The target is a histidine kinase from Filomicrobium, or possibly one domain of it. Its binding site is mostly helical, with nonpolar, polar and charged side chains.

Target sequence: MSPLDDTPSPAIDLAFLQRYTLGDADLQKEILELFAAQLETSLGKLKSAETAQEWLRAAHTLKGSARTVGAGSLADSAQAAESISDPSDPDSRHKAFVVIEREAQAVAAFLSAHRP

Starting binder, a 70-residue minibinder: MAKTLKEIEKELEKIVKEGVKKGYSGIEIAYLVMREAKEQALKAPTEKHKKEIMDLADYFIENKIPWGNN

Predicted complex (target, then binder):
């Protein structure tokens, strides 16, 4: 639960996940922990990407992963990164990466609050 | 209506193979595996069968899903 915002739009939509787990909090926690690890890997790949192909593949993977767990805003930032006009240009990638990183920080904060 | 453990295992293998073939991320494949296993667990006629299904899901997540790959 986000400590700063009571509205139903948190970094991860837990109601979405509960429809899969049917209320099993342990399965939900495991899925979120697996996602947290994948998120760190995806951020590293985006940060270190040297080609358009590496960038686009990493952005595409992040978008899929984020949508699966209900991290809608992060998924939107990954889609934007996938859609930049010049993914071969490091400056274009960096600008998109900054947006992704901010959304990923919101997700990481959410996950930390879920595992004090 | 409940599937056997062998039938569920074949369904999970199919989910992983199709996911890898289609380029799904590791977390997407894990999600599909756990979703299928949970659905079968809800229909399990015994607690033993339900537990076997959940153990099978854990096996697939740890051994059959490409973690952080691609």
């Amino acid at each position: 639960m986000s400590p700063l915002d009571d509205t139903p739009s948190p970094a991860i939509d837990l109601a979405f996940l509960q429809r899969y787990t049917l209320g099993d909090a342990d399965l939900q926690k495991e899925i979120l922990e697996l996602f947290a690890a994948q998120l760190e890997t995806s951020l590293g790949k985006l940060k270190s990407a040297e080609t358009a192909q590496e960038w686009l593949r990493a952005a595409h993977t992040l978008k899929g992963s984020a949508r699966t767990v209900g991290a809608g805003s992060l998924a939107d930032s990954a889609q934007a990164a996938e859609s930049i006009s010049d993914p071969s240009d490091p400056d274009s990638r960096h600008k998109a990466f900054v947006v992704i990183e901010r959304e990923a920080q919101a997700v990481a904060a959410f996950l930390s609050a879920h595992r004090p | 209506m409940a599937k056997t453990l062998k039938e569920i295992e074949k369904e999970l293998e199919k989910i992983v193979k199709e996911g890898v073939k289609k380029g799904y991320s590791g977390i997407e494949i894990a999600y599909l595996v756990m979703r299928e296993a949970k659905e079968q667990a809800l229909k399990a006629p015994t607690e033993k069968h339900k537990k076997e299904i959940m153990d099978l899901a854990d096996y697939f997540i740890e051994n059959k899903i490409p973690w952080g790959n691609n």

All structures and outcomes here come from computational prediction, and none has been tested experimentally. Each design makes substitutions in the reference, the best binder so far, and is compared with it.

## Design 1

Problem: What happens on changing binder isoleucine 27 to glycine, in helix 2, and asparagine 69 to threonine, in a loop?

Solution: Predicted affinity decreases, and the reference stays. Ile27 packs against target Leu34, Phe35 and Ser65, while Asn69 has no steady contact. The new binder cannot be placed reliably. Glycine removes a nonpolar side chain and tends to destabilize helices, making it the likelier cause.

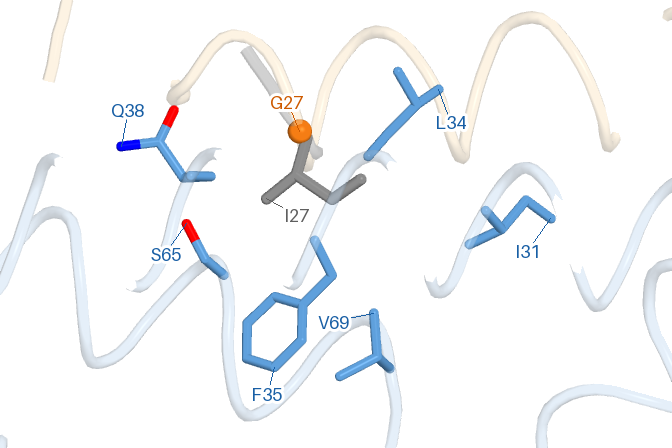
Isoleucine 27 to glycine, overlaid on the reference pose near target Leu34, Phe35 and Ser65, with the old side chain gray, the new orange and target residues blue. In every panel, a dashed line is a polar contact in that particular model; the description keeps to bonds found in a majority of the models.

## Design 2

Problem: How does the binder fare with methionine 34 to valine and lysine 38 to methionine, both in helix 2?

Solution: The pair is predicted to diminish binding and is dropped. Met34 rests on target Ile31, and Lys38 forms a salt bridge with target Asp24. Valine has less reach and methionine no charge, but the new pose is uncertain and neither can be singled out.

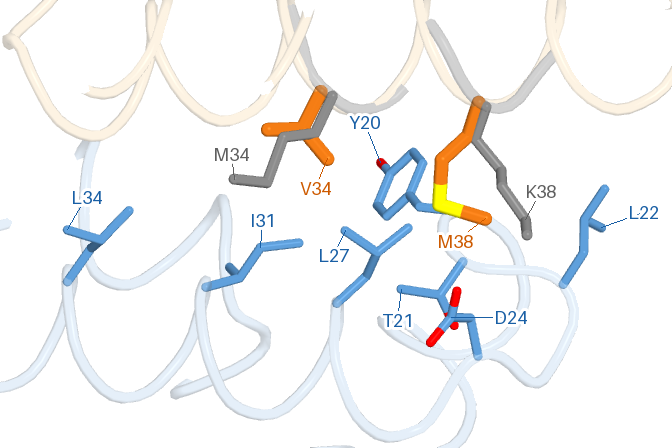
Methionine 34 to valine and lysine 38 to methionine, overlaid on the reference pose near target Asp24 and Ile31.

## Design 3

Problem: What follows from glycine 23 to asparagine, in a loop, and alanine 57 to lysine, in helix 3?

Solution: Predicted affinity decreases, so neither is kept. Neither original residue touches the target steadily, and no dependable pose emerges, so contacts cannot explain the result.

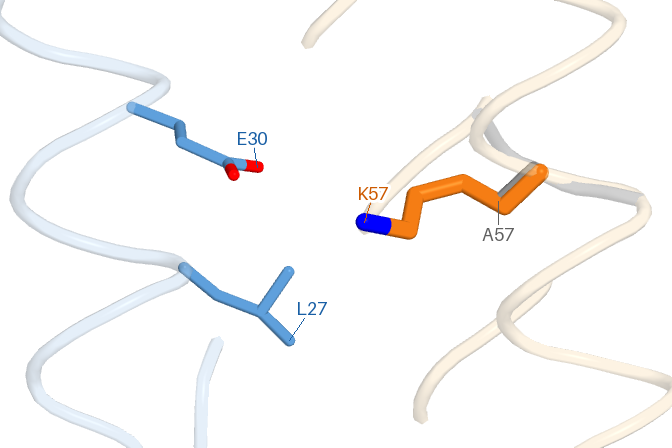
Alanine 57 to lysine, overlaid on the reference pose near target Leu27 and Glu30.

## Design 4

Problem: What if alanine 57 to lysine accompanies tyrosine 31 to phenylalanine, in helix 2?

Solution: Predicted affinity increases, and this becomes the reference. Binder Tyr31 hydrogen-bonds to target Tyr20 and packs against it and Thr68. Phe31, lacking the hydroxyl, instead lies against target Tyr20, Thr21, Leu27 and Ile31, a largely nonpolar patch that plausibly suits a plain ring. Binder Lys57 gains a salt bridge with target Glu30. Either substitution, or both, could be responsible.

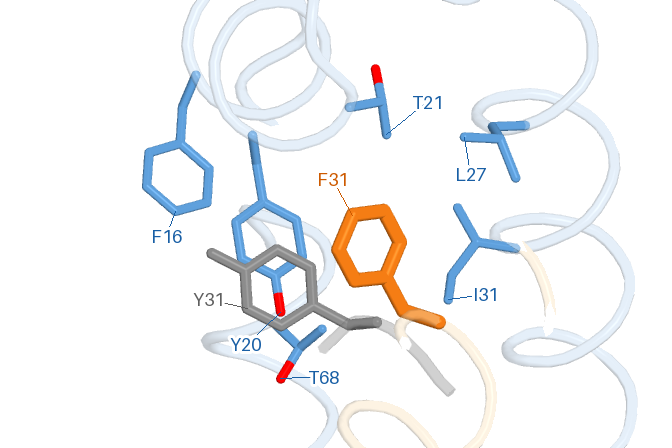
Tyrosine 31 to phenylalanine among target Tyr20, Thr21, Leu27 and Ile31.

## Design 5

Problem: What comes of arginine 35 to glutamine, in helix 2, with lysine 57 to serine?

Solution: Predicted affinity decreases, leaving the reference in place. Binder Arg35 lies against target Leu27, and Lys57 pairs with target Glu30. Serine cannot make that salt bridge, which may matter, but two positive charges go together and the resulting pose is unreliable.

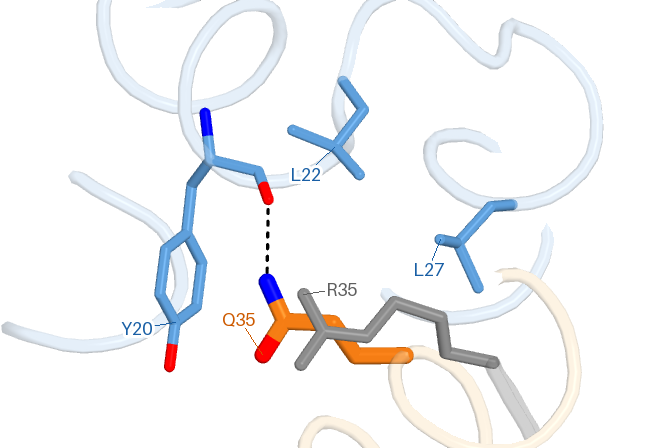
Arginine 35 to glutamine near target Tyr20, Leu22 and Leu27.

## Design 6

Problem: What does lysine 38 to arginine do alone?

Solution: Predicted affinity is essentially unchanged, and lysine stays. Binder Lys38 forms salt bridges with target Asp24 and Asp26. Arginine preserves the charge and the Asp24 bridge, and losing the other has no evident cost.

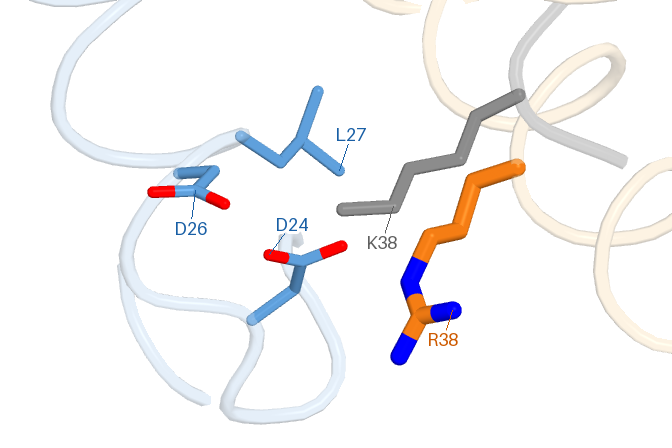
Lysine 38 to arginine beside target Asp24 and Asp26.

## Design 7

Problem: What if isoleucine 27 to tryptophan joins lysine 38 to arginine?

Solution: This combination is predicted to diminish binding and is set aside. Binder Ile27 sits among target Ile31, Leu34, Phe35, Ser65 and Thr68, whereas the new design finds no convincing pose. Since Arg38 alone is neutral, tryptophan is the probable cause, its rigid rings perhaps too bulky for this pocket.

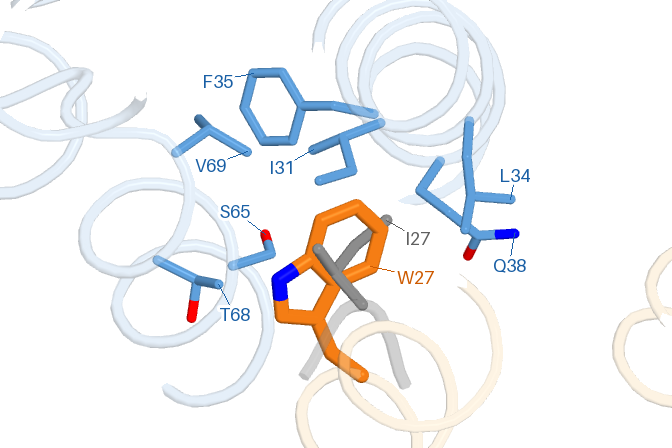
Isoleucine 27 to tryptophan among target Ile31, Leu34, Phe35 and Ser65.

## Design 8

Problem: What is the effect of lysine 38 to alanine?

Solution: Predicted affinity holds about level, so the reference stands. Binder Ala38 gives up the bridges to target Asp24 and Asp26 and only grazes target Leu22 and Leu27. Either those bridges contribute little, or shifts elsewhere compensate, such as a new hydrogen bond from binder Ser25 to target Ser65.

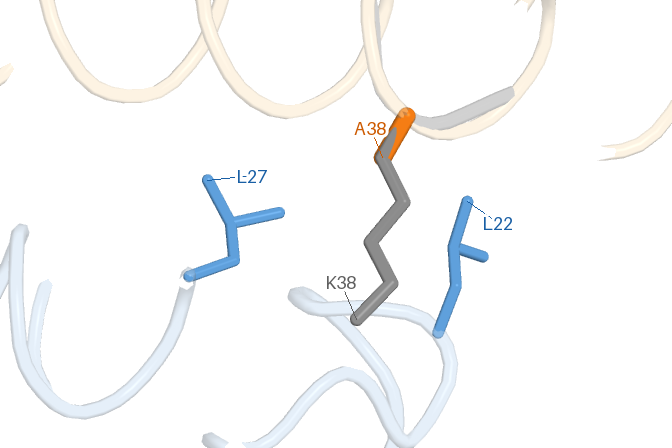
Lysine 38 to alanine near target Leu22 and Leu27, with the old binder overlaid on the new pose.

## Design 9

Problem: How does isoleucine 27 to valine compare?

Solution: Valine is predicted to boost binding and enters the reference. One carbon smaller, it keeps target Ile31, Ser65 and Thr68 but trades Leu34 and Phe35 for Gln38. Binder Ser25 and the Gly23 backbone gain hydrogen bonds to target Ser65 and His60, respectively. The benefit may come from this reseating rather than from smaller size itself.

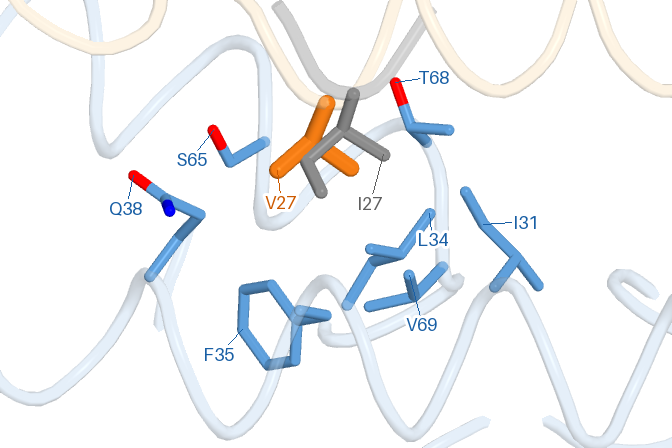
Isoleucine 27 to valine among target Ile31, Gln38, Ser65 and Thr68.

## Design 10

Problem: What happens with arginine 35 to tyrosine and lysine 57 to phenylalanine?

Solution: Predicted affinity decreases sharply, and both are discarded. In the reference, Arg35 hydrogen-bonds to the backbone of target Tyr20 and packs on Leu22, while Lys57 pairs with target Glu30. Uncharged rings probably replace these flexible, positive side chains poorly, though no trustworthy pose shows how.

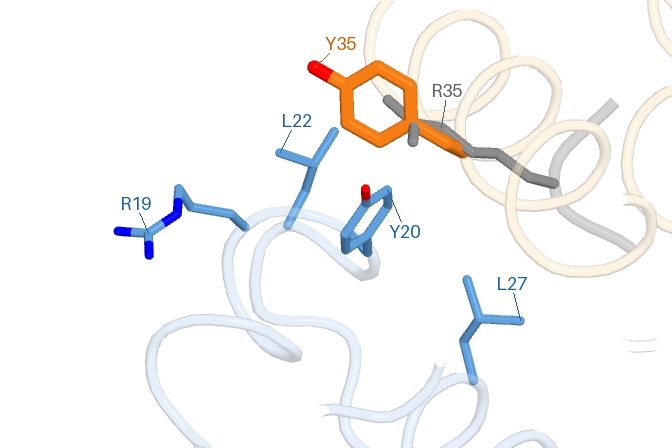
Arginine 35 to tyrosine near target Tyr20 and Leu22.

## Design 11

Problem: What about glycine 23 to asparagine with glutamate 28 to tryptophan, in helix 2?

Solution: Predicted affinity increases, and both carry forward. Binder Glu28 only brushes target Gly64 and Thr68, whereas Trp28 lays its broad rings against target Tyr20 and Thr68. Binder Ser25 moves its hydrogen bond from target Ser65 to Thr68. Position 23 loses its backbone bond to target His60, so tryptophan seems the likelier contributor, though this pair cannot establish that.

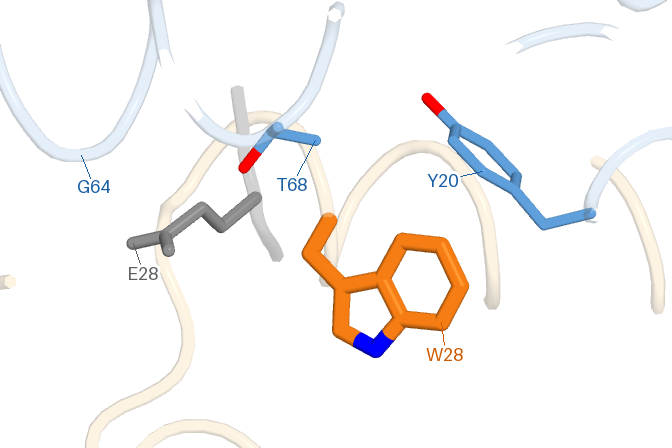
Glutamate 28 to tryptophan beside target Tyr20, Gly64 and Thr68.

## Design 12

Problem: What results from lysine 38 to arginine with glycine 68 to aspartate, in the terminal loop?

Solution: Predicted affinity barely moves, and neither is adopted. Binder Arg38 keeps the bridge to target Asp24 and adds contact with Leu27. Position 68 exchanges a backbone hydrogen bond to target Arg57 for a salt bridge with target Lys45, possibly an even trade.

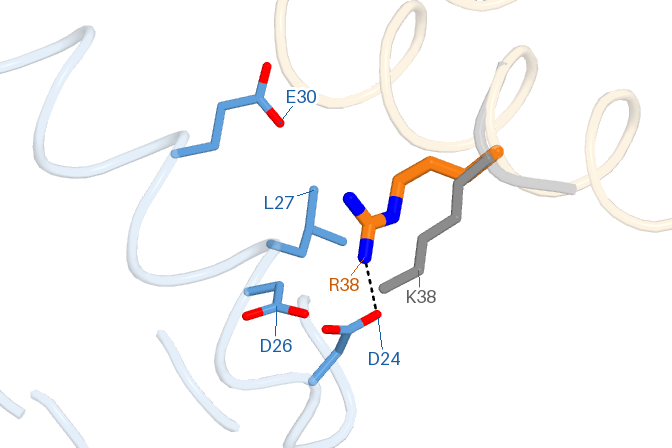
Lysine 38 to arginine near target Asp24, Asp26, Leu27 and Glu30.

## Design 13

Problem: What if glycine 68 to aspartate comes with asparagine 69 to glutamine?

Solution: Together they are predicted to boost binding, giving a new reference. Binder Asp68 again replaces the bond to target Arg57 with a bridge to Lys45. Position 69 goes from skimming target Arg57 to skimming His60. The same bridge brings no net gain in design 12, so glutamine or the pairing may matter, in a way the contacts leave unexplained.

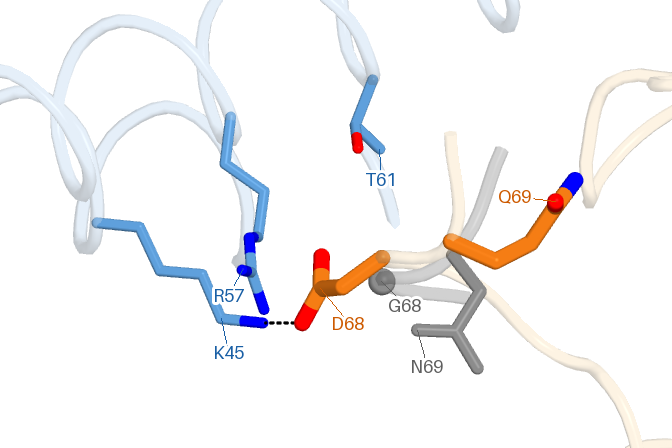
Glycine 68 to aspartate and asparagine 69 to glutamine near target Lys45, Arg57 and Thr61.

## Design 14

Problem: What does lysine 38 to arginine do in this reference?

Solution: Predicted affinity stays much the same, and lysine remains. Both side chains bridge to target Asp24 and touch target Leu27, so they appear interchangeable.

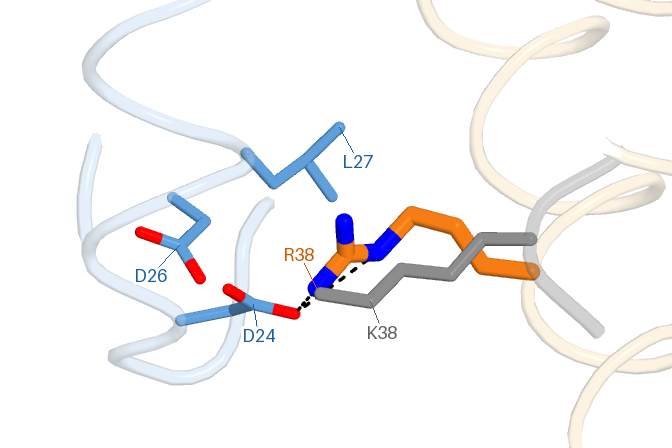
Lysine 38 to arginine beside target Asp24, Asp26 and Leu27.

## Design 15

Problem: What is the effect of tryptophan 28 to glutamate?

Solution: The reversal is predicted to diminish binding greatly, so tryptophan stays. Glutamate loses the packing on target Tyr20 and hardly reaches Thr68, and binder Ser25 loses its hydrogen bond to that threonine. This single substitution isolates the value of Trp28, probably its ability to cover a surface that a smaller, charged side chain cannot.

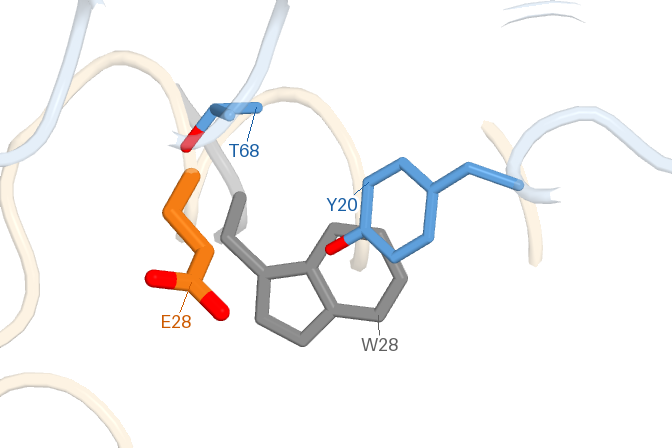
Tryptophan 28 to glutamate beside target Tyr20 and Thr68.

## Design 16

Problem: How does lysine 38 to tyrosine fare?

Solution: Predicted affinity decreases, and the reference is retained. Binder Tyr38 packs on target Asp24, Asp26 and Leu27 and hydrogen-bonds to Glu30, but forms no salt bridge. Since alanine is tolerated in design 8, lost charge is an incomplete explanation. The ring may disturb the fit, as binder Ile61 loses contact with target Leu34.

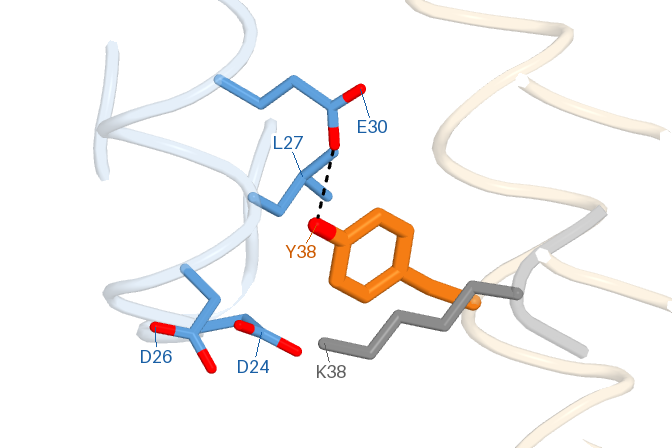
Lysine 38 to tyrosine among target Asp24, Asp26, Leu27 and Glu30.

## Design 17

Problem: What follows from arginine 35 to serine?

Solution: Serine is predicted to diminish binding and is not kept. Both residues scarcely touch target Leu27, so contacts do not account for this. Arginine may steady the binder's helix or offer general attraction to the target's acidic residues.

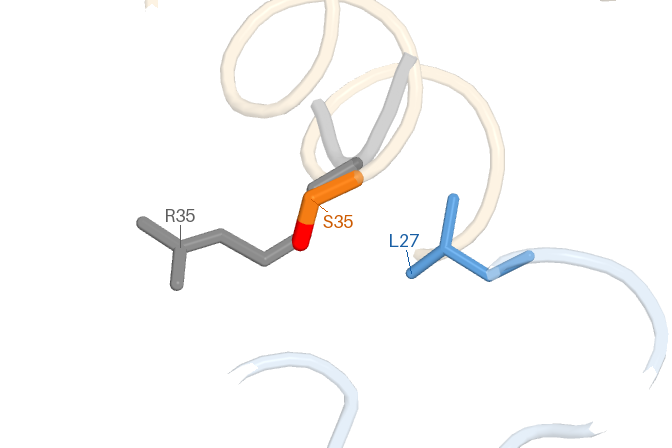
Arginine 35 to serine near target Leu27.

## Design 18

Problem: What does valine 27 to methionine do?

Solution: Predicted affinity increases, and methionine joins the reference. Binder Val27 touches target Ile31, Ser65 and Thr68. Met27 keeps these and also reaches target Leu34 and Phe35. Isoleucine reaches them too in earlier references, so the advantage may lie in how a flexible, unbranched chain fits the pocket.

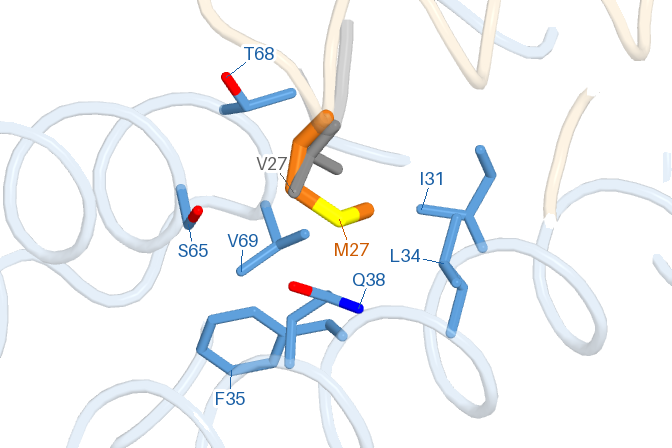
Valine 27 to methionine among target Ile31, Leu34, Phe35, Ser65 and Thr68.

## Design 19

Problem: What happens with tryptophan 28 to arginine and phenylalanine 31 to tyrosine?

Solution: Predicted affinity decreases steeply, and the reference holds. Binder Arg28 makes no lasting contact where tryptophan covers target Tyr20 and Thr68. Binder Tyr31 keeps target Tyr20 and gains Thr68 but leaves Thr21, Leu27 and Ile31. The bridge from binder Asp68 to target Lys45 also disappears. Design 15 suggests that losing tryptophan could suffice, so tyrosine's share is unknown.

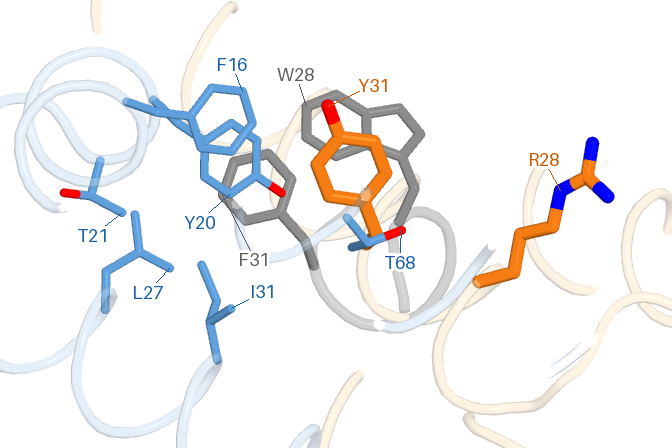
Tryptophan 28 to arginine and phenylalanine 31 to tyrosine near target Tyr20, Leu27, Ile31 and Thr68.

## The final binder

Design 18 is the best overall, with a confidently modelled interface and predicted affinity far above the start. It carries the substituted residues Asn23, Met27, Trp28, Phe31, Lys57, Asp68 and Gln69.

Final sequence: MAKTLKEIEKELEKIVKEGVKKNYSGMWIAFLVMREAKEQALKAPTEKHKKEIMDLKDYFIENKIPWDQN

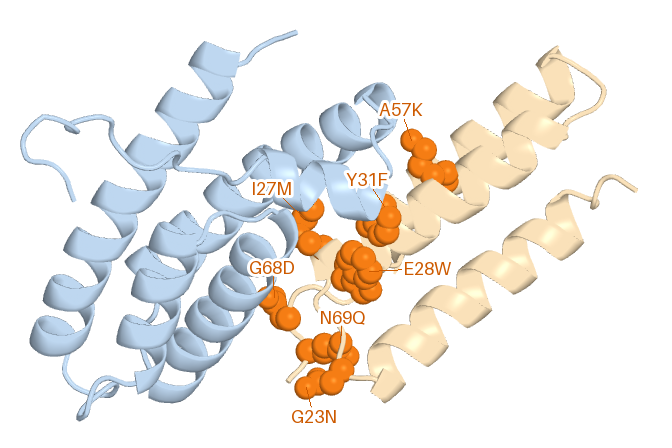
The final complex, with the target pale blue, the binder pale orange and side chains that differ from the start as orange spheres.

## What the target wants

The predictions favor a nonpolar face on binder helix 2. Position 27 suits a flexible methionine against target Ile31, Leu34 and Phe35, and position 28 a tryptophan over target Tyr20 and Thr68. Phenylalanine at 31 covers target Tyr20, Leu27 and Ile31, although it is never tested alone. Binder Met34, Ile61 and Trp67 add packing on target Leu34.

Around this core, the favored designs pair binder Lys57 with target Glu30, and binder Asp68, alongside Gln69, with target Lys45, though neither bridge is shown to help by itself. They keep arginine at binder position 35, while position 38 tolerates lysine, arginine or alanine.

The predictions argue against glutamate at binder position 28, serine at 35 and tyrosine at 38. On evidence from paired substitutions, they also discourage glycine or tryptophan at 27, arginine at 28, and removing the positive charges at 35 and 57 together.